# Minibinder variants against a BrnT family toxin

The target is a bacterial BrnT family toxin.

Target sequence: MGETDDLEWDDTKDAANRENRGLPFPLAAALFDGRPRVDAVSLKSPPDEPRFETMAVFEGRVLFCVWTWNGERRRIISLRMAHRSERRAYEKAIGGGGAARQDN

Starting binder sequence: SNEEKRKRLLGKFKVFKNLLRKGATTVALIMTEEEAEEFSDEIKEFMKDLKKEFGEDKMKLKVFPYGDDVLLVELKN

This is the structural model for those sequences.
Amino acid sequence: MGETDDLEWDDTKDAANRENRGLPFPLAAALFDGRPRVDAVSLKSPPDEPRFETMAVFEGRVLFCVWTWNGERRRIISLRMAHRSERRAYEKAIGGGGAARQDN
Amino acid sequence: SNEEKRKRLLGKFKVFKNLLRKGATTVALIMTEEEAEEFSDEIKEFMKDLKKEFGEDKMKLKVFPYGDDVLLVELKN
Repeated sequence: MGETDDLEWDDTKDAANRENRGLPFPLAAALFDGRPRVDAVSLKSPPDEPRFETMAVFEGRVLFCVWTWNGERRRIISLRMAHRSERRAYEKAIGGGGAARQDN
Repeated sequence: SNEEKRKRLLGKFKVFKNLLRKGATTVALIMTEEEAEEFSDEIKEFMKDLKKEFGEDKMKLKVFPYGDDVLLVELKN
């Protein structure tokens, strides 16, 4: 189990995600650093372990992170690029809150 | 059944509220269109609860399509 002060993750899943997607799980810390983000309750939650979906922009791209609470740390379960429909939902949810002007 | 769907929705409400208590500012609840229609009264009561706990002027509700579902988003300032 890898960890920081605020995050934790399964090292095998992190290694696979690095290899398959180029997205280290520790990178998820950026989604929670105060940048505009959307936190959603995951439809895929186990009955006894609620899971959350967070979207935020990192280096010009919307990332999609699945996580759950473990005490004060977020346990990272999945990290990937948002799909087009997810990105559009993120943009609609955030677009009125943080920008002085919306571009196309 | 509707009772099982209702219990699942109420569970989602608790989780949603906990995200706000832990400092989230834009939180979404994902539901089907069927859930949104069927449990509209429960959703309205939940929104009143959020406004009472977090401040009426701090909460703004938006609803968006999200695949085959709808995304009910609360903005907390």

All structures and binding effects described here are computational predictions, not measurements.

## Helix 1 and strand 3

Trial 1 makes the edit L19I in the binder's helix 1, where leucine rests against target F52 and W67. The variant ranks far worse than the starting design, which remains the baseline. It cannot be placed reliably on the target, so there are no new contacts to interpret. Isoleucine branches closer to the backbone and may fit these aromatic rings, or the helix itself, less well.

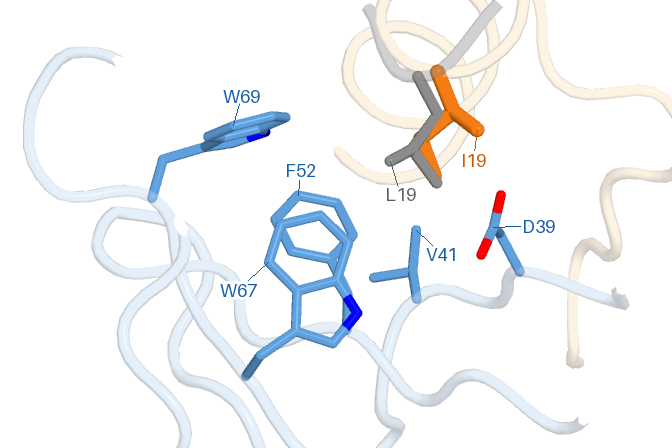
Close-up of L19I, with the old side chain in gray, the new one in orange, and target D39, V41, F52, W67 and W69 in blue. The close-ups each come from a single predicted structure, whose polar contacts are dashed; the discussion ignores those that don't recur across predictions.

Trial 2 tests E74V in strand 3, replacing a glutamate that has no consistent contact with the target. This is predicted to strengthen binding greatly, and the variant becomes the baseline. V74 makes no consistent contact either. Elsewhere, binder L9, T26 and L29 gain contacts with target L43, A93 and V41, respectively, while binder V15 loses target V41. The effect appears indirect: valine favors β-strands and may stabilize the binder's sheet.

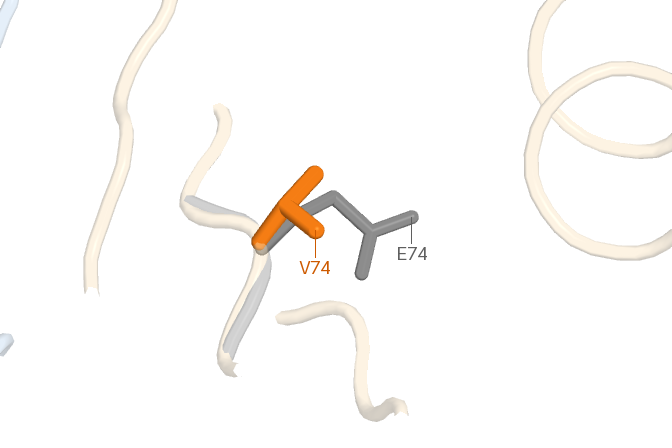
Close-up of E74V, with no target residue near enough to be drawn.

## Strand 1 and its neighbors

Trial 3 combines K12F/T26N/I30K. In helix 1, K12 touches target V41, L43 and S45 and hydrogen-bonds to S45. In strand 1, T26 touches target V38 and A93, I30 touches S42, and both pair with the target's backbone. The combination ranks worse than the baseline. F12 adds target S42 and P47 but gives up the hydrogen bonds, N26 trades A93 for a bond to the R37 backbone, and K30 forms a salt bridge with target E53. These contacts do not reveal which edit is responsible.

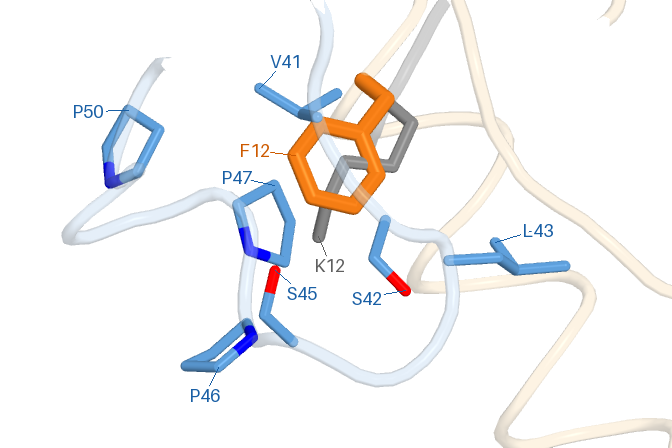
Close-up of K12F with target V41, S42, L43, S45 and P47.

Trial 4 is I30V alone, shortening the residue that lies against target S42 and shares backbone hydrogen bonds with V41 and L43. Predicted affinity is much lower. V30 keeps only the bond to L43, and binder F64 and Y66 lose target A93 and E86, respectively. A longer side chain may be needed to keep this end of the strand seated.

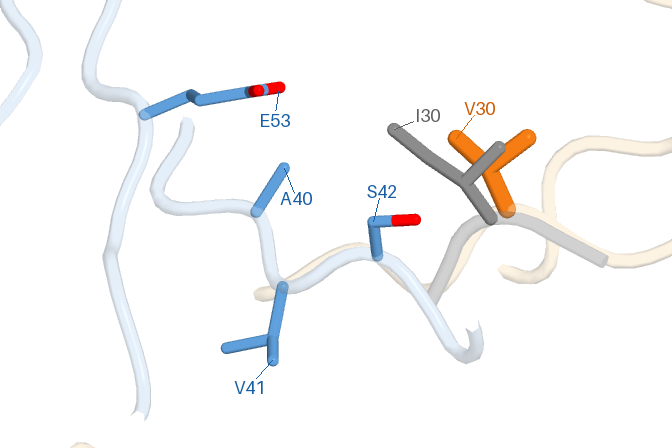
Close-up of I30V with target A40, V41, S42 and E53.

Trial 5 introduces A28L/K62E/F64S. A28, in strand 1, sits against target A40 and pairs with the backbone of D39 and V41. In strand 2, K62 has no regular partner, while F64 covers target K92 and A93. The variant is predicted to bind far more weakly. L28 keeps the pairing and adds target V38, but E62 only grazes G96 and G97, and S64 hardly reaches K92. Crowding at binder position 28 and lost nonpolar surface at 64 are both plausible causes.

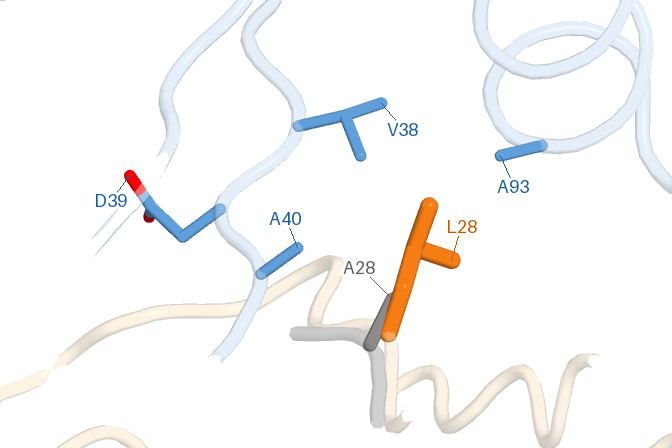
Close-up of A28L with target V38, D39, A40 and A93.

## Helix 1 and the paired strands

Trial 6 makes K12L, replacing the lysine that lies along target V41 and L43 and hydrogen-bonds to S45. The edit is predicted to strengthen binding, and the baseline now carries K12L/E74V. L12 keeps V41 and L43 and exchanges S45 for P47, while binder R8 also gains target P47 and binder I30 gains target A40. Leucine probably suits this nonpolar patch well enough to outweigh the lost hydrogen bonds.

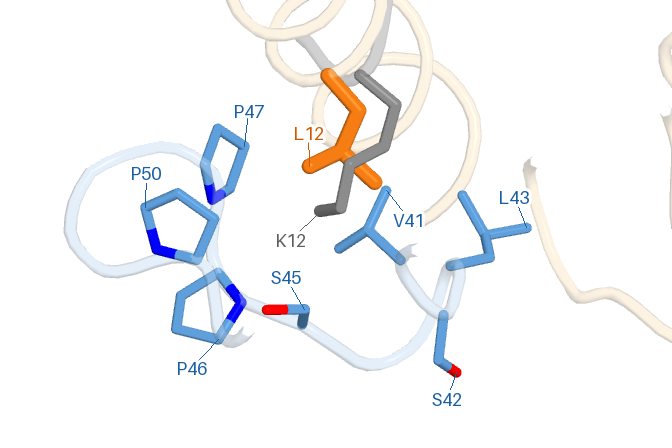
Close-up of K12L with target V41, L43, S45 and P47.

Trial 7 tests R8K/T26V/I30K. R8, in helix 1, lies against target L43, K44 and P47 and hydrogen-bonds to the backbone of the first two. T26 touches target V38, and I30 spans target A40 to S42. Predicted affinity is lower. K8 retains only P47, although V26 adds target I94 and K30 again forms a salt bridge with E53. The loss of arginine's hydrogen bonds, or of isoleucine's packing against A40 and V41, may outweigh those gains.

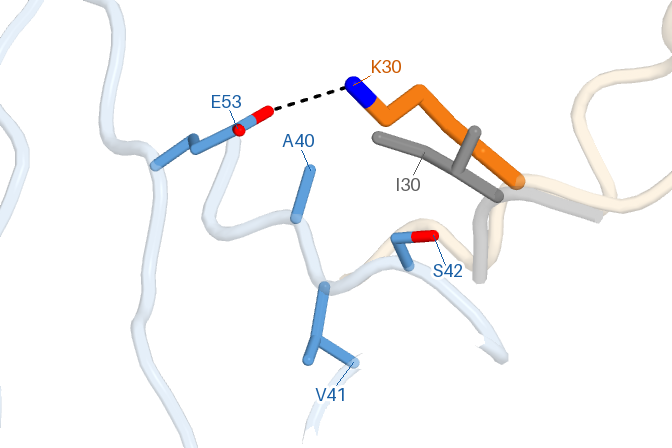
Close-up of I30K with target A40, V41, S42 and E53.

Trial 8 combines R8L/V27Y/A28L. R8 holds the target loop at L43 and K44, V27 in strand 1 just brushes target D39, and A28 faces target A40. The variant ranks far worse, and no dependable bound structure emerges. Leucine cannot supply arginine's side-chain hydrogen bonds, and the larger strand residues may obstruct pairing, but the edits cannot be judged separately.

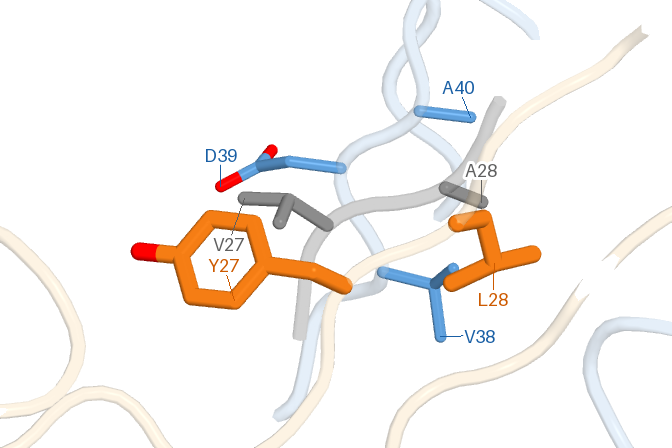
Close-up of A28L and V27Y with target V38, D39 and A40.

## Around the target's L43 loop

Trial 9 makes E35D in helix 2, where glutamate touches target L43. Predicted affinity is about the same, and the edit is not kept. D35 still reaches L43, though binder I30 loses target A40. The shorter acid seems able to do the same job.

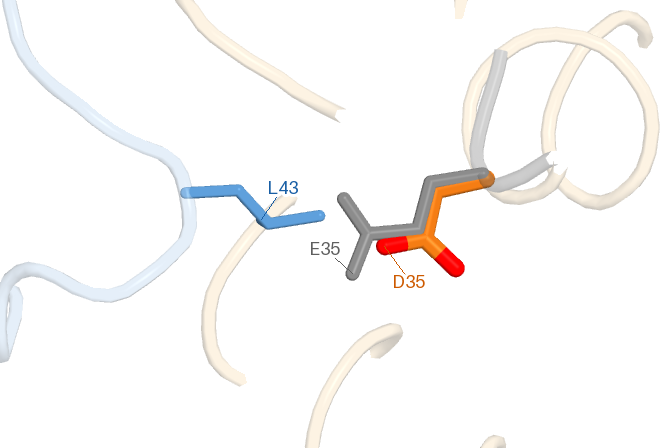
Close-up of E35D with target L43.

Trial 10 introduces R8E/F16A/A24E. R8 bonds to the target loop, F16 in helix 1 rests on target V41, and A24, in a binder loop, lightly touches target R37 and D39. Together the edits are predicted to weaken binding. E8 keeps only target P47, and A16 has no lasting contact. E24 forms a salt bridge with R37, and neighboring binder T25 gains hydrogen bonds to the target's backbone. These polar gains apparently do not make up for the losses along helix 1.

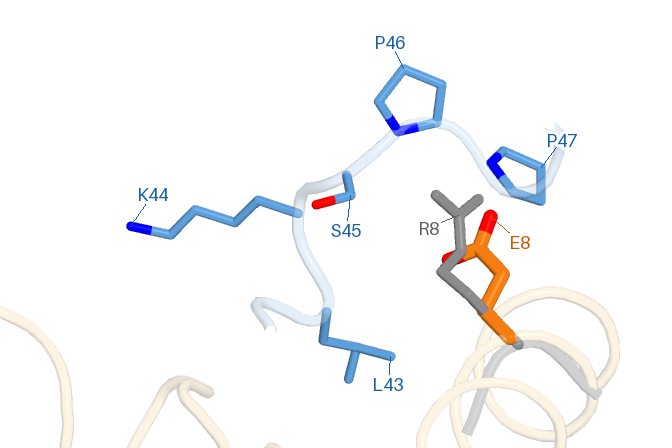
Close-up of R8E with the target loop from L43 to P47.

Trial 11 tests R8K/A28I/L29Y, changing the loop-binding arginine along with the strand 1 residues that touch target A40 and V41, respectively. Predicted affinity is far lower. The binder's placement is too uncertain for contacts to be assigned. Added bulk in the middle of the strand could keep the backbones apart, and the loss of R8 may also contribute.

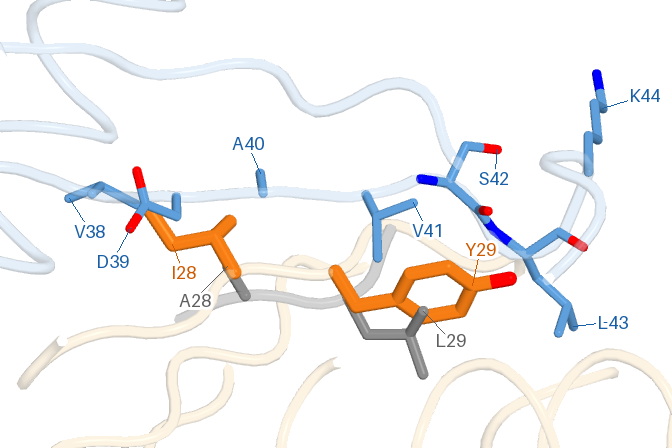
Close-up of A28I and L29Y, laid onto the baseline's pose, with target V38 through K44.

Trial 12 is V15K, at a helix 1 position nestled among target P47, P50 and F52. This variant is predicted to bind much more weakly. K15 touches only P50, while binder L12 loses target P47 and binder K22 loses target W69. A patch of proline and phenylalanine rings offers a charged group little compensation for leaving water, which likely explains the preference for compact, nonpolar valine.

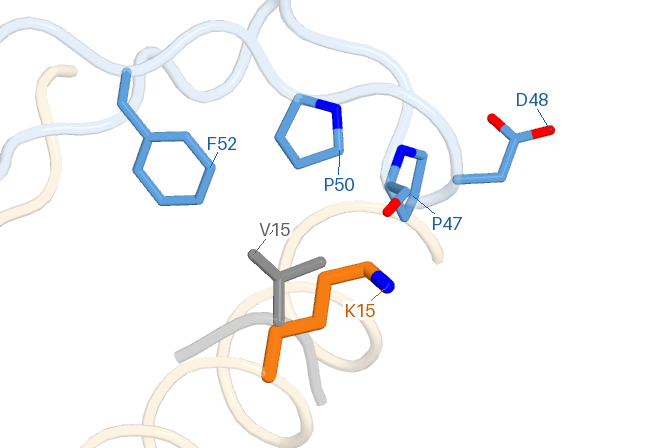
Close-up of V15K with target P47, D48, P50 and F52.

Trial 13 makes E35Y at the helix 2 glutamate beside target L43. It ranks far worse than the baseline. Y35 still touches L43, but binder R8 loses its hydrogen bond to that residue, and binder I30 and F64 lose packing against target V41 and A93, respectively. Since aspartate is tolerated here, the ring's bulk or the missing negative charge may disturb how the loop sits.

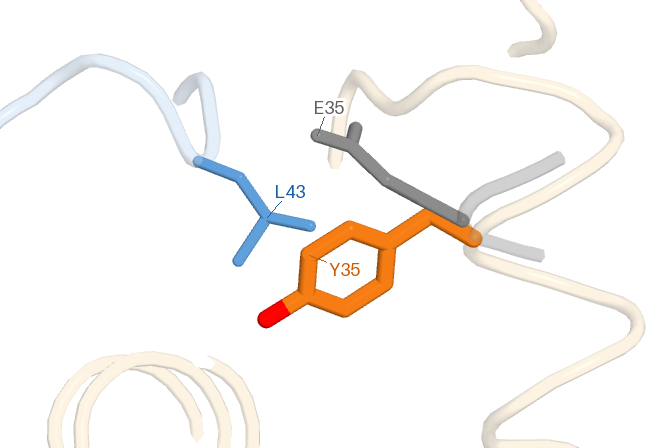
Close-up of E35Y with target L43.

Trial 14 tests I30Q, replacing the isoleucine that runs along target A40, V41 and S42. It ranks about level with the baseline, which stays as it is. Q30 keeps S42 and the backbone bonds to V41 and L43, while binder T26 gains target A93 and binder L29 gains target L43. Set beside I30V, this suggests that reach and intact strand pairing matter more here than a nonpolar side chain.

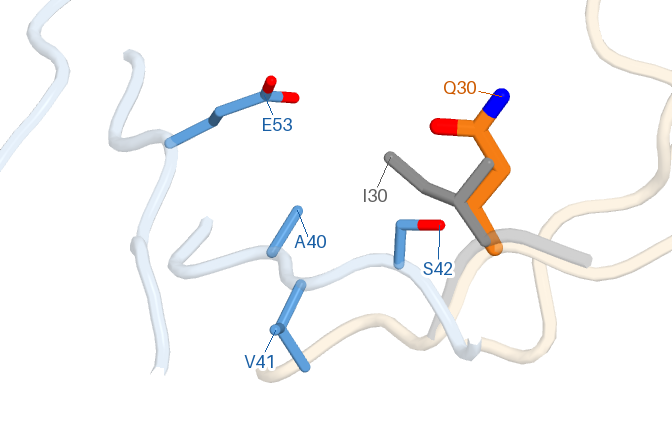
Close-up of I30Q with target A40, V41, S42 and E53.

Trial 15 combines R8S/L12V/L71S. R8 and L12 both touch target L43 and P47, L12 also meets V41, and L71 in strand 3 skims target A89. The set is predicted to weaken binding greatly. S8 scarcely reaches the loop, V12 keeps only V41, and S71 has no regular contact. Binder I30 also loses its packing along target A40 to S42. The shorter helix 1 side chains probably leave the loop unsupported, though L71S may share in the effect.

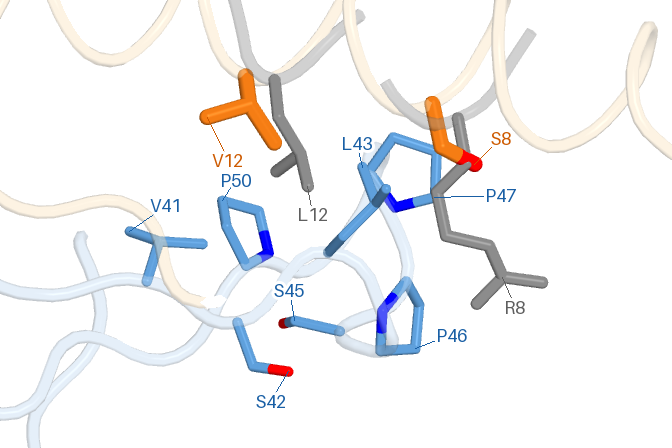
Close-up of R8S and L12V with target V41, L43, S45 and P47.

## Between the target's loop and its helix

Trial 16 introduces A28L/E35I/L71M at residues that touch target A40, L43 and, faintly, A89, respectively. The variant ranks worse. M71 settles against target A89 and K92, but I35 no longer holds L43, and L28 shifts from A40 to V38 and loses its backbone bond with V41. Poorer strand pairing and loop contact may cost more than the added helix contact returns.

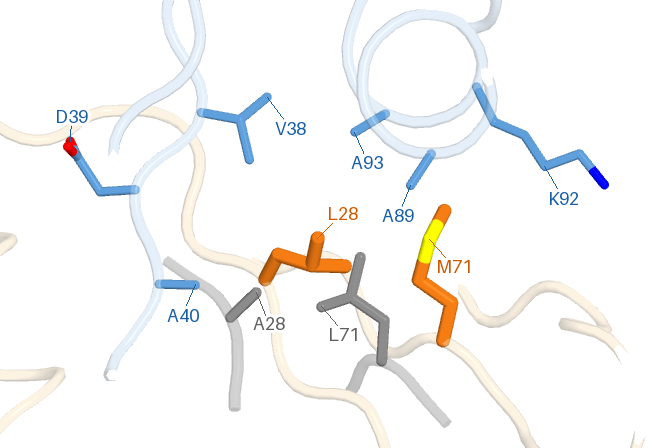
Close-up of A28L and L71M with target V38, D39, A40, A89, K92 and A93.

Trial 17 tests R8K/L12I/L29I. R8 bonds to the backbone of target L43 and K44, L12 covers target V41, L43 and P47, and L29 leans on V41. Predicted affinity is much lower. K8 touches only L43 and makes no hydrogen bond to it, I12 loses P47, and I29 hardly meets V41. Each edit preserves charge or nonpolar character, so side-chain shape seems to matter at one or more of these positions.

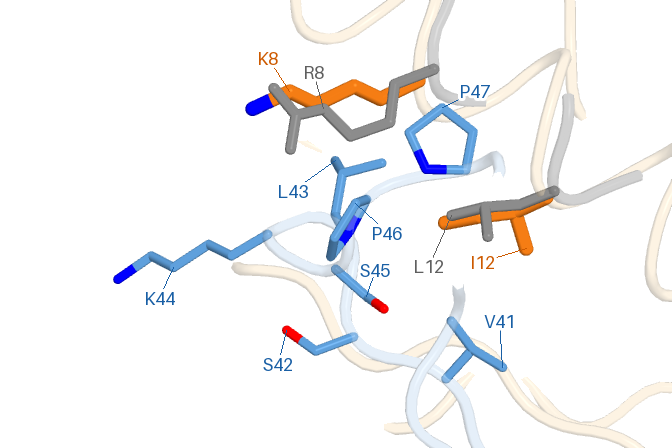
Close-up of R8K and L12I with target V41 through P47.

Trial 18 combines F16M/E35D/F64V. F16 touches target V41, E35 touches target L43, and F64 lies on K92 and A93 of the target helix. The variant is predicted to bind more tightly, and all three edits enter the baseline. M16 only brushes V41, D35 keeps L43, and V64 contacts A89 and K92. Binder K62 gains a hydrogen bond to the K92 backbone, while binder L19 and T26 regain target W67 and A93, respectively. Smaller side chains may let the surfaces settle closer. E35D alone changes little, which points toward the other edits without separating them.

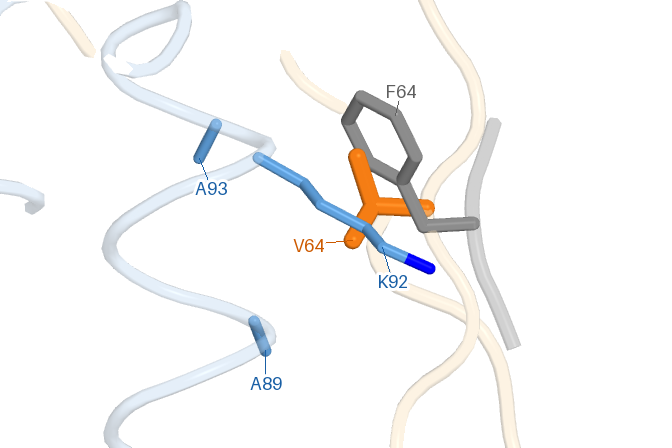
Close-up of F64V with target A89, K92 and A93.

Trial 19 makes L75A in strand 3, where leucine has only a glancing contact with target A93. Predicted binding is essentially unchanged, and the edit is not carried forward. A75 has no consistent contact, and binder T26 loses A93. The leucine appears to contribute little to the interface.

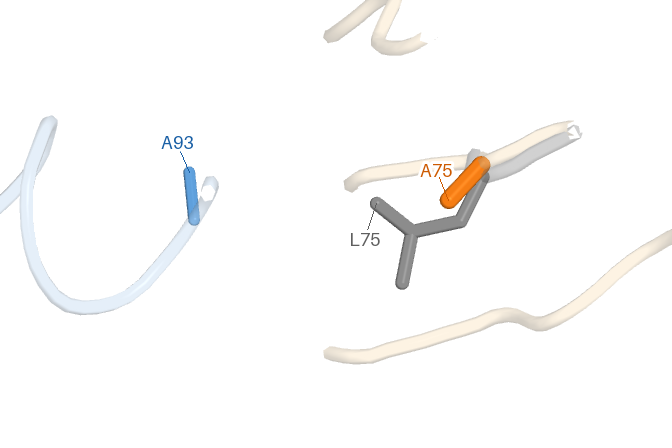
Close-up of L75A with target A93.

## The whole interface

The best design overall comes from trial 18. It carries K12L/F16M/E35D/F64V/E74V and ranks far better than the starting design, with a confidently predicted interface.

Final binder sequence: SNEEKRKRLLGLFKVMKNLLRKGATTVALIMTEEDAEEFSDEIKEFMKDLKKEFGEDKMKLKVVPYGDDVLLVVLKN

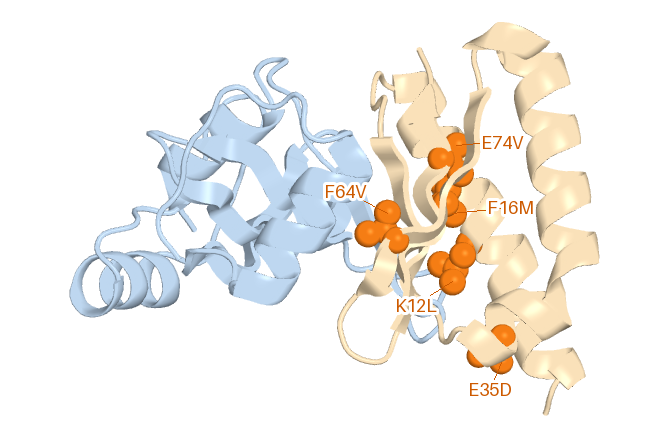
The whole final complex, with the target in pale blue, the binder in pale orange, and the side chains that differ from the start as orange spheres.

The predictions favor a binder that pairs a strand with the target's backbone and surrounds it with closely fitted, mostly nonpolar side chains. Binder T26, A28 and I30 make the pairing with target D39, V41 and L43. Position 28 appears best kept small: every variant with leucine or isoleucine there ranks worse, though each includes other edits. Position 30 accepts isoleucine or glutamine but not the shorter valine.

Along helix 1, the predictions favor leucine at 12 against target V41, L43 and P47, valine at 15 against P47, P50 and F52, and leucine at 19 against F52 and W67. Arginine at 8 also seems worth keeping beside the target loop, although it is only ever replaced in combinations. In helix 2, position 35 takes either acid next to target L43. Binder K62, V64, Y66 and V73 cover the target helix, and valine is strongly favored over glutamate at 74 despite having no steady contact of its own.

The predictions argue against lysine at 15, isoleucine at 19, tyrosine at 35 and, less certainly, added bulk at 27 to 29. New salt bridges to target R37 or E53 appear only in combinations that rank worse, so they are not favored at the expense of existing packing and hydrogen bonds.